The starting design is a helical minibinder of 65 residues, and its target is a response regulator from Spirochaetota, possibly just one domain of it.

The target's sequence is: MQSQPRLLIVEDEPILALELKEDLHDAGFLVVEVVADADKVLSAFLKHRPDLVLMDIKLYGFRDGIDSAVQIRGFYATPIIFLSSYPEADVKDRLLRTAPYLYLEKPYDLARLKEAVLRLLPGASS

The binder starts as: NPLTEEEYRDRLIDIAVQYLNAAYEAGNPSTDPDAMREFFVDRLVEQGFEDIEKAADELMEIMPP

Folding the sequences together gives this model.
């Protein structure tokens, strides 16, 4: 019984989002949706109930990816990988409420992204 | 025209999002199922859903137990 892990991508740069989706599909993950609009993150999450969220911190609008993650974490344990050009130390206090999470500073390579996904997915040990 | 299955589910999800936003603004992400269901019922009545109890049951399935 194997199910393909289902990932939600939150990324507002279309070229990066497409590259990320293609890379994750090639790695055996299913990208259920790519969300570019901060105002649509919660509805996409509830619609798809993904196994993991890839969350760019910087999004259009006043709400950022950390705000969305805090809202999700209030009700769901779904793991989150933050993708950001900012050093983690700059946002560390805000991230504490979103555990479990991993933080990938841009630029990152596909191998590090795959490793992060596999570490956080339920039942990923060994 | 009656709502498509997709339009109906989108309206339910919107109500669930309203709950998540209200909990975030209050600083109290309650998971009390009775309070959550009461919130949903109030919104479903306001929006004129025909079968309130069925829609509330479906909303509770969208949210964690």
């Amino acid at each position: 019984m194997q199910s393909q892990p289902r990932l939600l991508i939150v990324e507002d740069e279309p070229i990066l989002a497409l590259e990320l989706k293609e890379d994750l599909h090639d790695a055996g993950f299913l990208v259920v949706e790519v969300v570019a609009d901060a105002d649509k993150v919660l509805s996409a999450f509830l619609k798809h109930r993904p196994d993991l969220v890839l969350m760019d911190i910087k999004l259009y609008g006043f709400r950022d990816g950390i705000d969305s993650a805090v809202q999700i974490r209030g009700f769901y344990a779904t793991p989150i990988i933050f993708l950001s050009s900012y050093p983690e130390a700059d946002v560390k206090d805000r991230l504490l409420r979103t555990a479990p999470y991993l933080y990938l500073e841009k630029p990152y390579d596909l191998a590090r992204l795959k490793e992060a996904v596999l570490r956080l997915l339920p039942g990923a040990s060994s | 025209n009656p709502l498509t299955e997709e339009e109906y589910r989108d309206r339910l999800i919107d109500i669930a999002v309203q709950y998540l936003n209200a909990a975030y603004e209050a600083g109290n992400p309650s998971t009390d199922p009775d309070a959550m269901r009461e919130f949903f019922v109030d919104r479903l009545v306001e929006q004129g859903f025909e079968d309130i109890e069925k829609a509330a049951d479906e909303l509770m399935e969208i949210m964690p137990p």

No experiment stands behind the structures or binding outcomes here; all are computed predictions.

The binder's first helix lies across the target's helices. Its I13 and V17 rest on the target stretch containing L42, S43, L46 and K47, while its Y19, L20, A23 and P29 gather around target F75. Binder N21 hydrogen-bonds to target R63 and Q71, and binder Y24 to target D67. Near the binder's C-terminus, I62, M63 and P64 meet target L46, R49, F75 and Y76. Each variant is made from the running best, initially this design, and compared with it.

After R9->I, is the binder predicted to bind more or less avidly? Less avidly, it seems. The arginine, in the first helix, only grazes target K47, and isoleucine finds no steady partner. Binder D10 gains a salt bridge to K47, but binder Y19 and M63 slip off target F75, and N21 loses its bond to target R63. The local contacts do not explain these distant shifts.

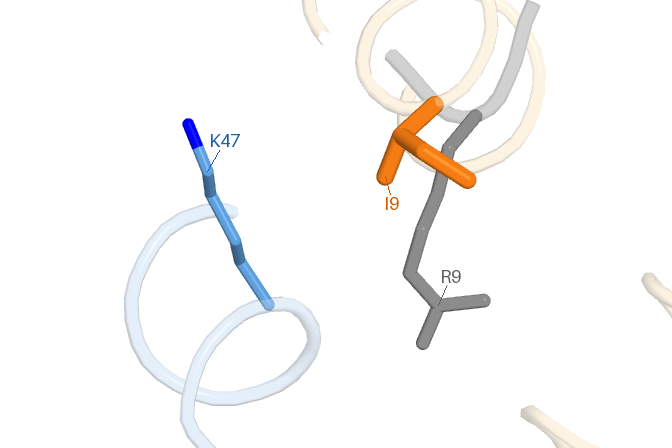
R9->I beside target K47, with the old side chain gray, the new one orange and the target's residues blue. Here and below, any dashes link polar atoms that lie close in one sampled model; a bond that most other predictions lack is treated as absent in the text.

Could M63->Y cost the binder some of its predicted grip? Yes, the grip loosens sharply. The methionine, in the third helix, lies against target F75, whereas the tyrosine variant cannot be placed on the target with confidence. A rigid ring may not fit where a flexible chain does.

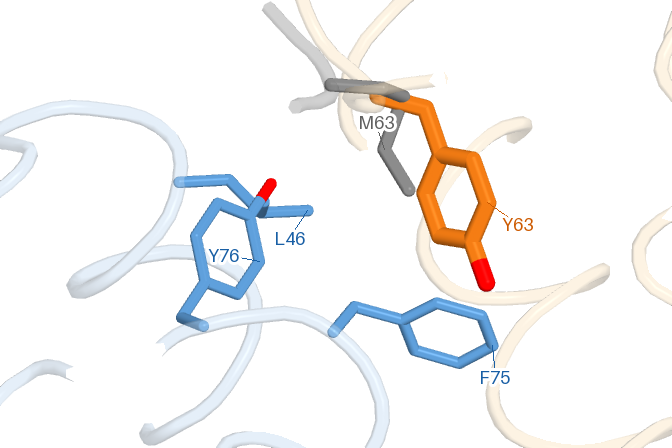
M63->Y with target L46, F75 and Y76.

Does P29->F make the binder bind better? Yes, predicted binding goes up. In the loop after the first helix, proline and phenylalanine both touch target G74 and F75. Glycine has no side chain, so the larger ring probably covers exposed surface there while leaning on F75. This variant becomes the running best.

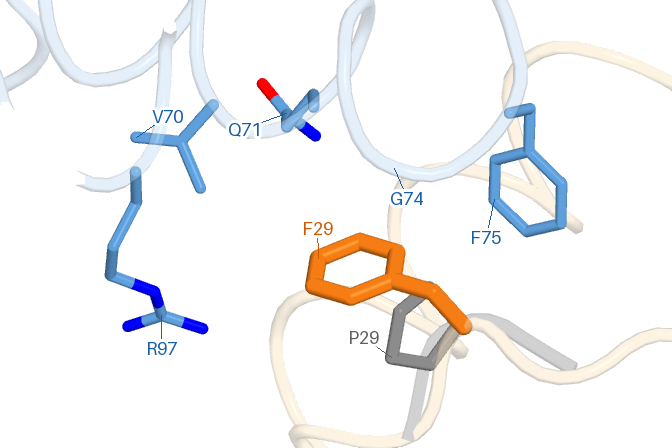
P29->F with target V70, Q71, G74, F75 and R97.

Is I13->M a gain, a loss or neutral for binding? A predicted loss. Isoleucine reaches target S43, L46 and K47, but methionine keeps only L46. A salt bridge from binder E6 to target K47, present in the running best, also disappears. Both side chains are hydrophobic, so shape probably matters here.

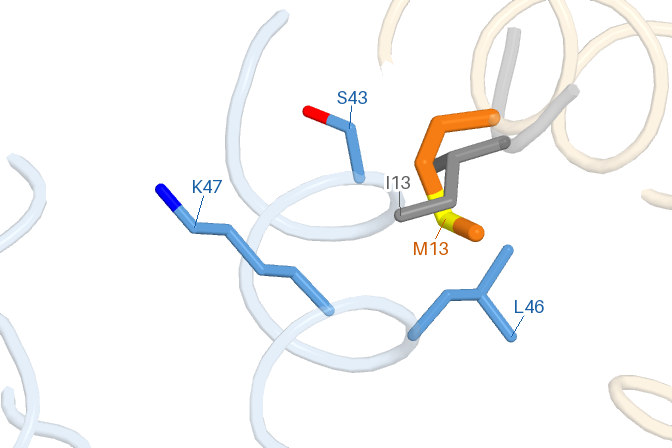
I13->M with target S43, L46 and K47.

Would a variant with D10->S and A16->V bind more weakly than the running best, or more strongly? Probably neither; they are predicted to be roughly equal. Valine turns alanine's glancing touch on target L46 into real packing, while serine gives up aspartate's faint contact with target K47, and the binder's E6 bridge goes too. These effects may cancel or may each be small, and neither mutation is kept.

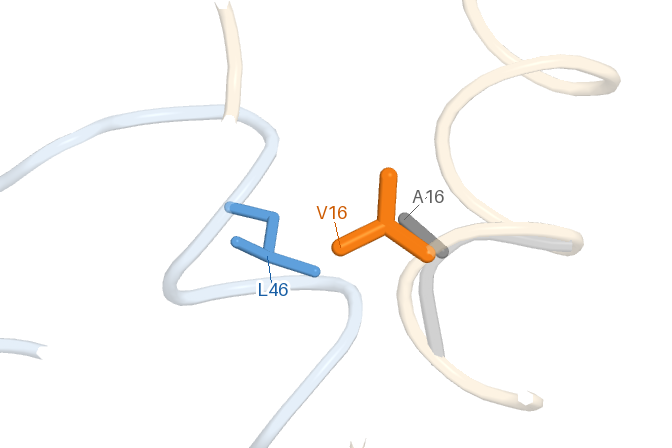
A16->V with target L46.

With Y19->S, does the modelled binder hold on more or less avidly? Much less avidly. Tyrosine rests against target F75, and the short serine makes no steady contact. Polar links from binder E6, N21 and Y24 to target K47, R63 and D67 vanish as well, suggesting that the ring helps seat the whole helix.

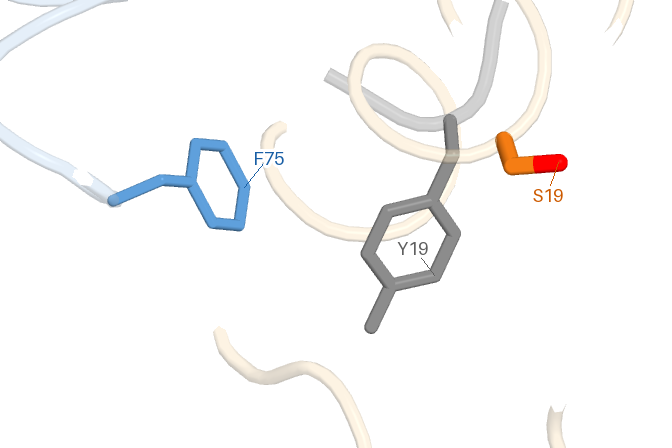
Y19->S with target F75.

Could L20->V together with Y24->T weaken the grip? No, the predicted grip stays about as before. Valine keeps target L42 and F75 and trades L46 for Q71. Threonine keeps target Q71 but loses V70 and the hydrogen bond to D67, and binder N21 lets go of target R63. The contacts do not explain why so much can be given up, and the running best stands.

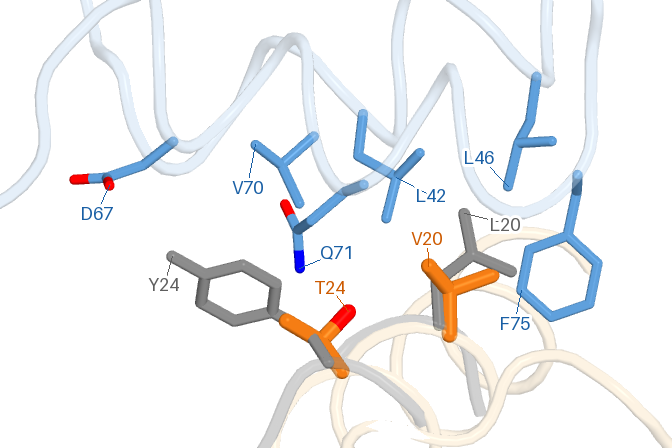
L20->V and Y24->T with target L42, L46, D67, V70, Q71 and F75.

Does I13->W improve binding? No, it is predicted to bind far worse. Isoleucine's fit against target S43, L46 and K47 gives way to a complex with no reliable arrangement. The bulky indole is probably too large to lie between the two helices.

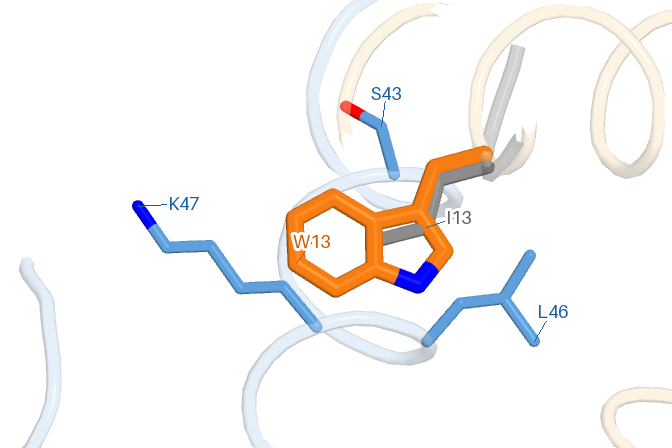
I13->W with target S43, L46 and K47.

Does E6->D count as a gain, a loss or neutral? Neutral, by prediction. Aspartate keeps the charge but is one carbon shorter, and the salt bridge to target K47 is lost. Meanwhile binder Y24 adds packing on target D67, and F29 on target Q71. The bridge appears dispensable, as exposed ion pairs often are, though the mutation is not carried forward.

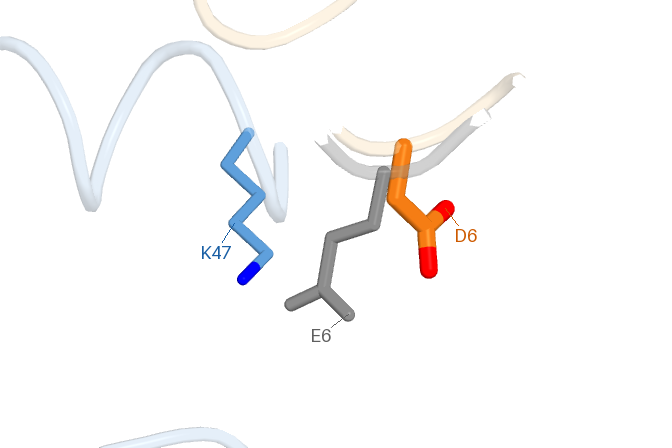
E6->D with target K47.

Would the I13->E variant be a weaker or a stronger binder? Far weaker, the prediction says. Glutamate touches target K47 without forming a salt bridge and abandons S43 and L46, while binder E6 loses its own bridge. A charge probably sits badly beside the greasy L46, even with a lysine nearby.

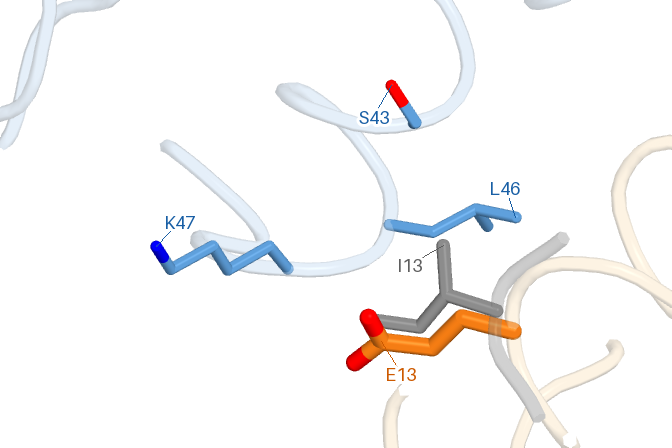
I13->E with target S43, L46 and K47.

After V17->I and I62->V, is binding expected to be more or less avid? Far less avid. Beforehand, V17 fits against target L42 and S43, and I62 rests on target L46 with a backbone hydrogen bond to Y76. Afterwards no dependable complex emerges. One mutation adds a carbon and the other removes one, so crowding or a gap could be responsible, but neither can be singled out.

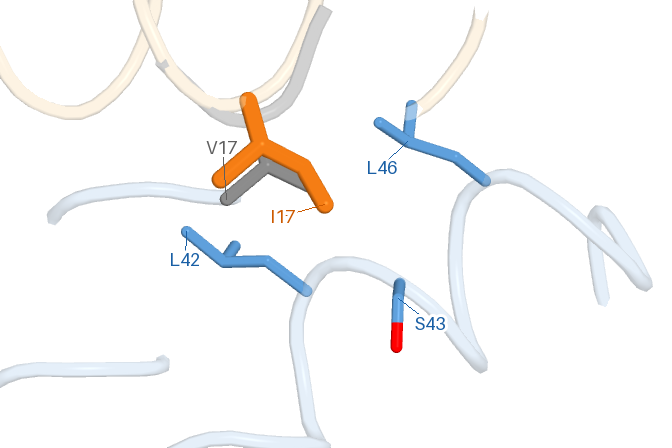
V17->I with target L42, S43 and L46.

Might Y24->K loosen the binder's hold? Yes, the predicted hold loosens greatly. Tyrosine bonds to target D67 and covers V70 and Q71; with lysine, the binder's placement becomes uncertain. Lysine could in principle pair with D67, but its charge may be unwelcome near target V70 and R63. Losing the ring seems an incomplete explanation, since threonine was tolerated here alongside L20->V.

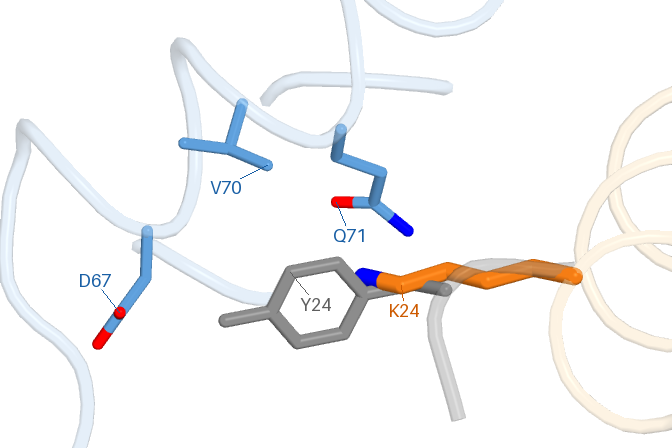
Y24->K with target D67, V70 and Q71.

Does N21->L help the binder bind? No, computed binding goes down. Leucine picks up target L42 but cannot replace asparagine's hydrogen bonds to target R63 and Q71. Binder M63 and P64 also leave target F75. This spot seems to suit a polar amide better than added hydrophobic surface.

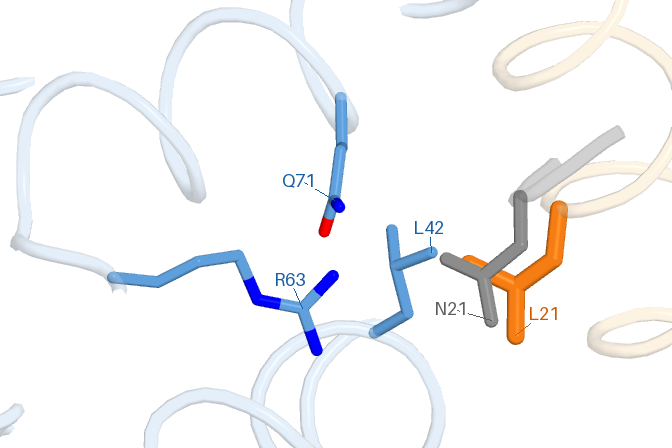
N21->L with target L42, R63 and Q71.

Where does I13->F fall: gain, loss or neutral? It is a large predicted loss. The ring touches target L46 and K47 but misses S43, which isoleucine also reaches. Together with methionine, tryptophan and glutamate, this suggests that the site suits a compact, branched, nonpolar side chain.

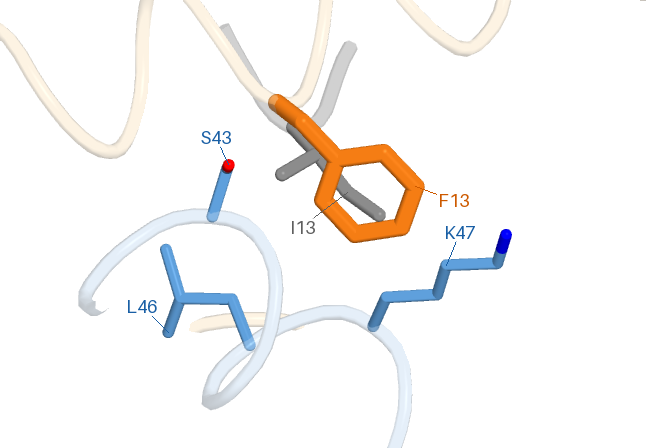
I13->F with target S43, L46 and K47.

Would F29->L leave the binder weaker than the running best, or stronger? Weaker, most likely, going by the prediction. Phenylalanine sits firmly on target G74 and F75, while leucine merely brushes them and R97. Binder A23 and M63 lose target F75 too. Since the ring outdoes both proline and leucine, its broad, flat face is probably what counts.

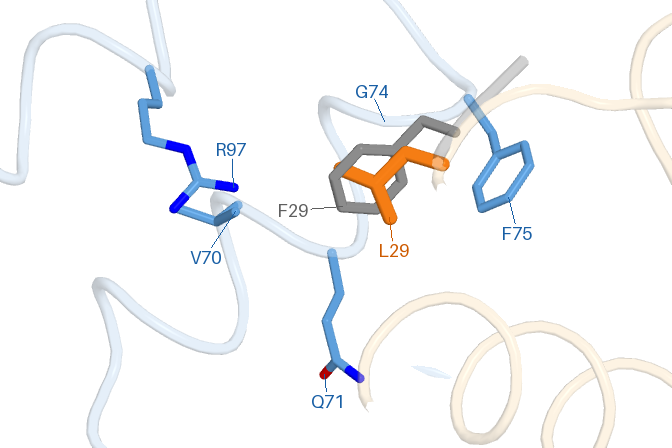
F29->L with target V70, Q71, G74, F75 and R97.

Following R9->H, does the binder bind more or less avidly? Apparently neither; predicted binding looks unchanged. In the running best, arginine just skims target L46. Histidine has no lasting contact, and binder I13 loses touch with target K47. Arginine evidently is not required, although the contacts do not show why histidine is tolerated where isoleucine was not. The running best stays.

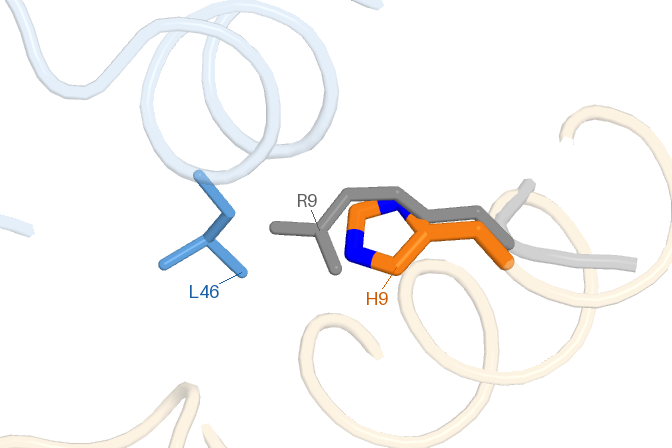
R9->H with target L46.

Could Y19->A with Y24->F cost some grip? Yes, the modelled grip loosens. Alanine loses the tyrosine's contact with target F75. Phenylalanine keeps target V70 and Q71 and adds F75, but lacks the hydroxyl that bonded to D67. Binder T31 and M63 also part from target F75, and N21 from target R63. The result fits the earlier cost of shrinking Y19, though the two mutations cannot be separated.

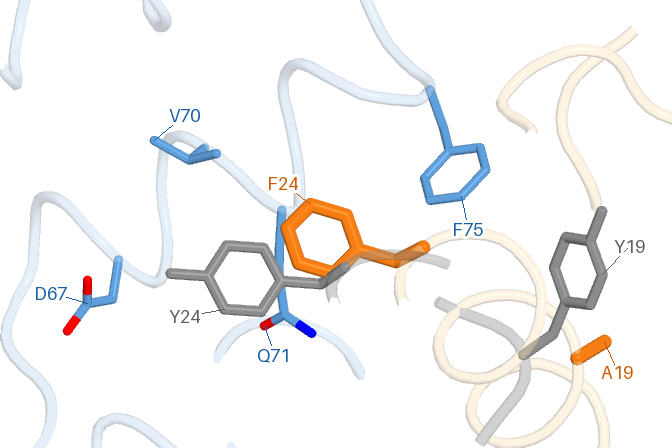
Y19->A and Y24->F with target D67, V70, Q71 and F75.

Do L20->M and T31->R make the binder bind better? Yes, predicted binding rises. Methionine keeps leucine's contacts with target L42, L46 and F75. In the loop, arginine packs against target F75 as threonine did and adds a hydrogen bond to its backbone. Binder Y24 and F29 gain packing on target D67 and Q71 respectively, while binder P64 leaves target F75 and Y76. The new bond or methionine's pliable fit could be responsible, and both mutations enter the running best.

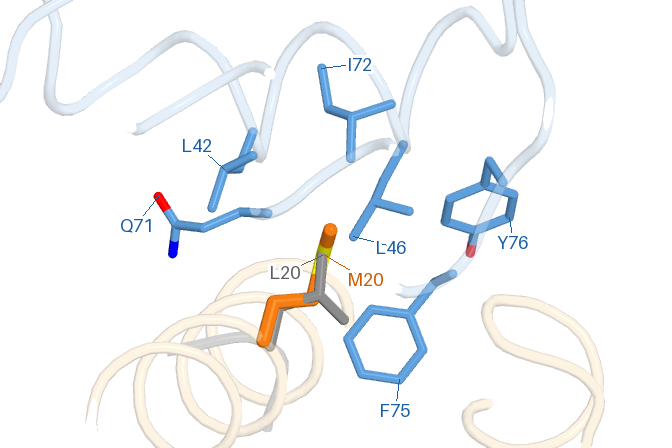
L20->M with target L42, L46, Q71, I72, F75 and Y76.

Is P64->A a gain, a loss or neutral? A predicted gain. The proline, in the binder's tail, no longer has a steady contact, whereas alanine makes a backbone hydrogen bond to target R49. Binder M63 gains another to target Y76. Removing proline's ring probably frees the backbone to meet these partners, and the mutation is kept.

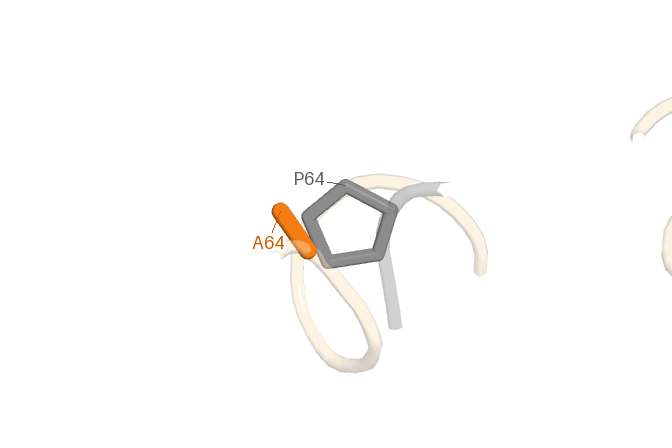
P64->A, with no target residue close enough to be drawn.

The best design overall carries L20->M, P29->F, T31->R and P64->A, and is predicted to bind far better than the start. Its confidently modelled interface also includes a salt bridge from binder E25 to target R63 and a backbone hydrogen bond from binder P65 to target R49.

Its sequence is: NPLTEEEYRDRLIDIAVQYMNAAYEAGNFSRDPDAMREFFVDRLVEQGFEDIEKAADELMEIMAP

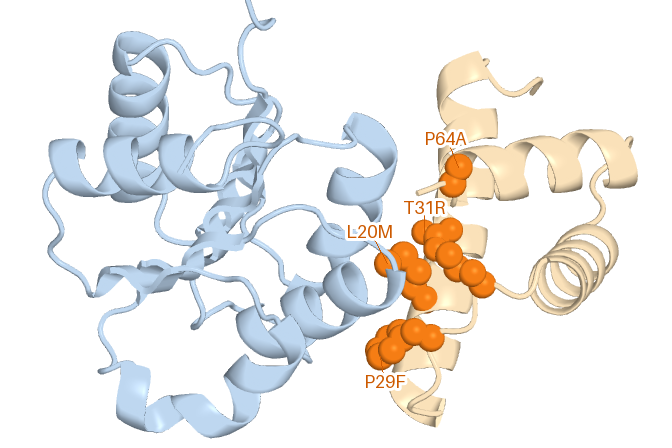
The whole final complex, with the target pale blue, the binder pale orange and the side chains that differ from the start shown as orange spheres.

For this target, the predictions favor surrounding F75 with well-fitted side chains: tyrosine at binder position 19, phenylalanine at 29, flexible methionine at 63, and methionine at 20 paired with arginine at 31. Against target L42, S43, L46 and K47, they favor compact branched residues, above all isoleucine at binder position 13, with V17 and I62 left as they are. At the polar edge formed by target R63, D67 and Q71, they favor asparagine at binder position 21 and tyrosine at 24, though 24 has some latitude. Alanine at 64 appears to help the binder's tail bond to target R49 and Y76, while the E6 salt bridge seems optional.

In the binder, the predictions argue against aromatic, longer or charged side chains at 13, small ones at 19, isoleucine at 9, leucine at 21 or 29, lysine at 24 and tyrosine at 63.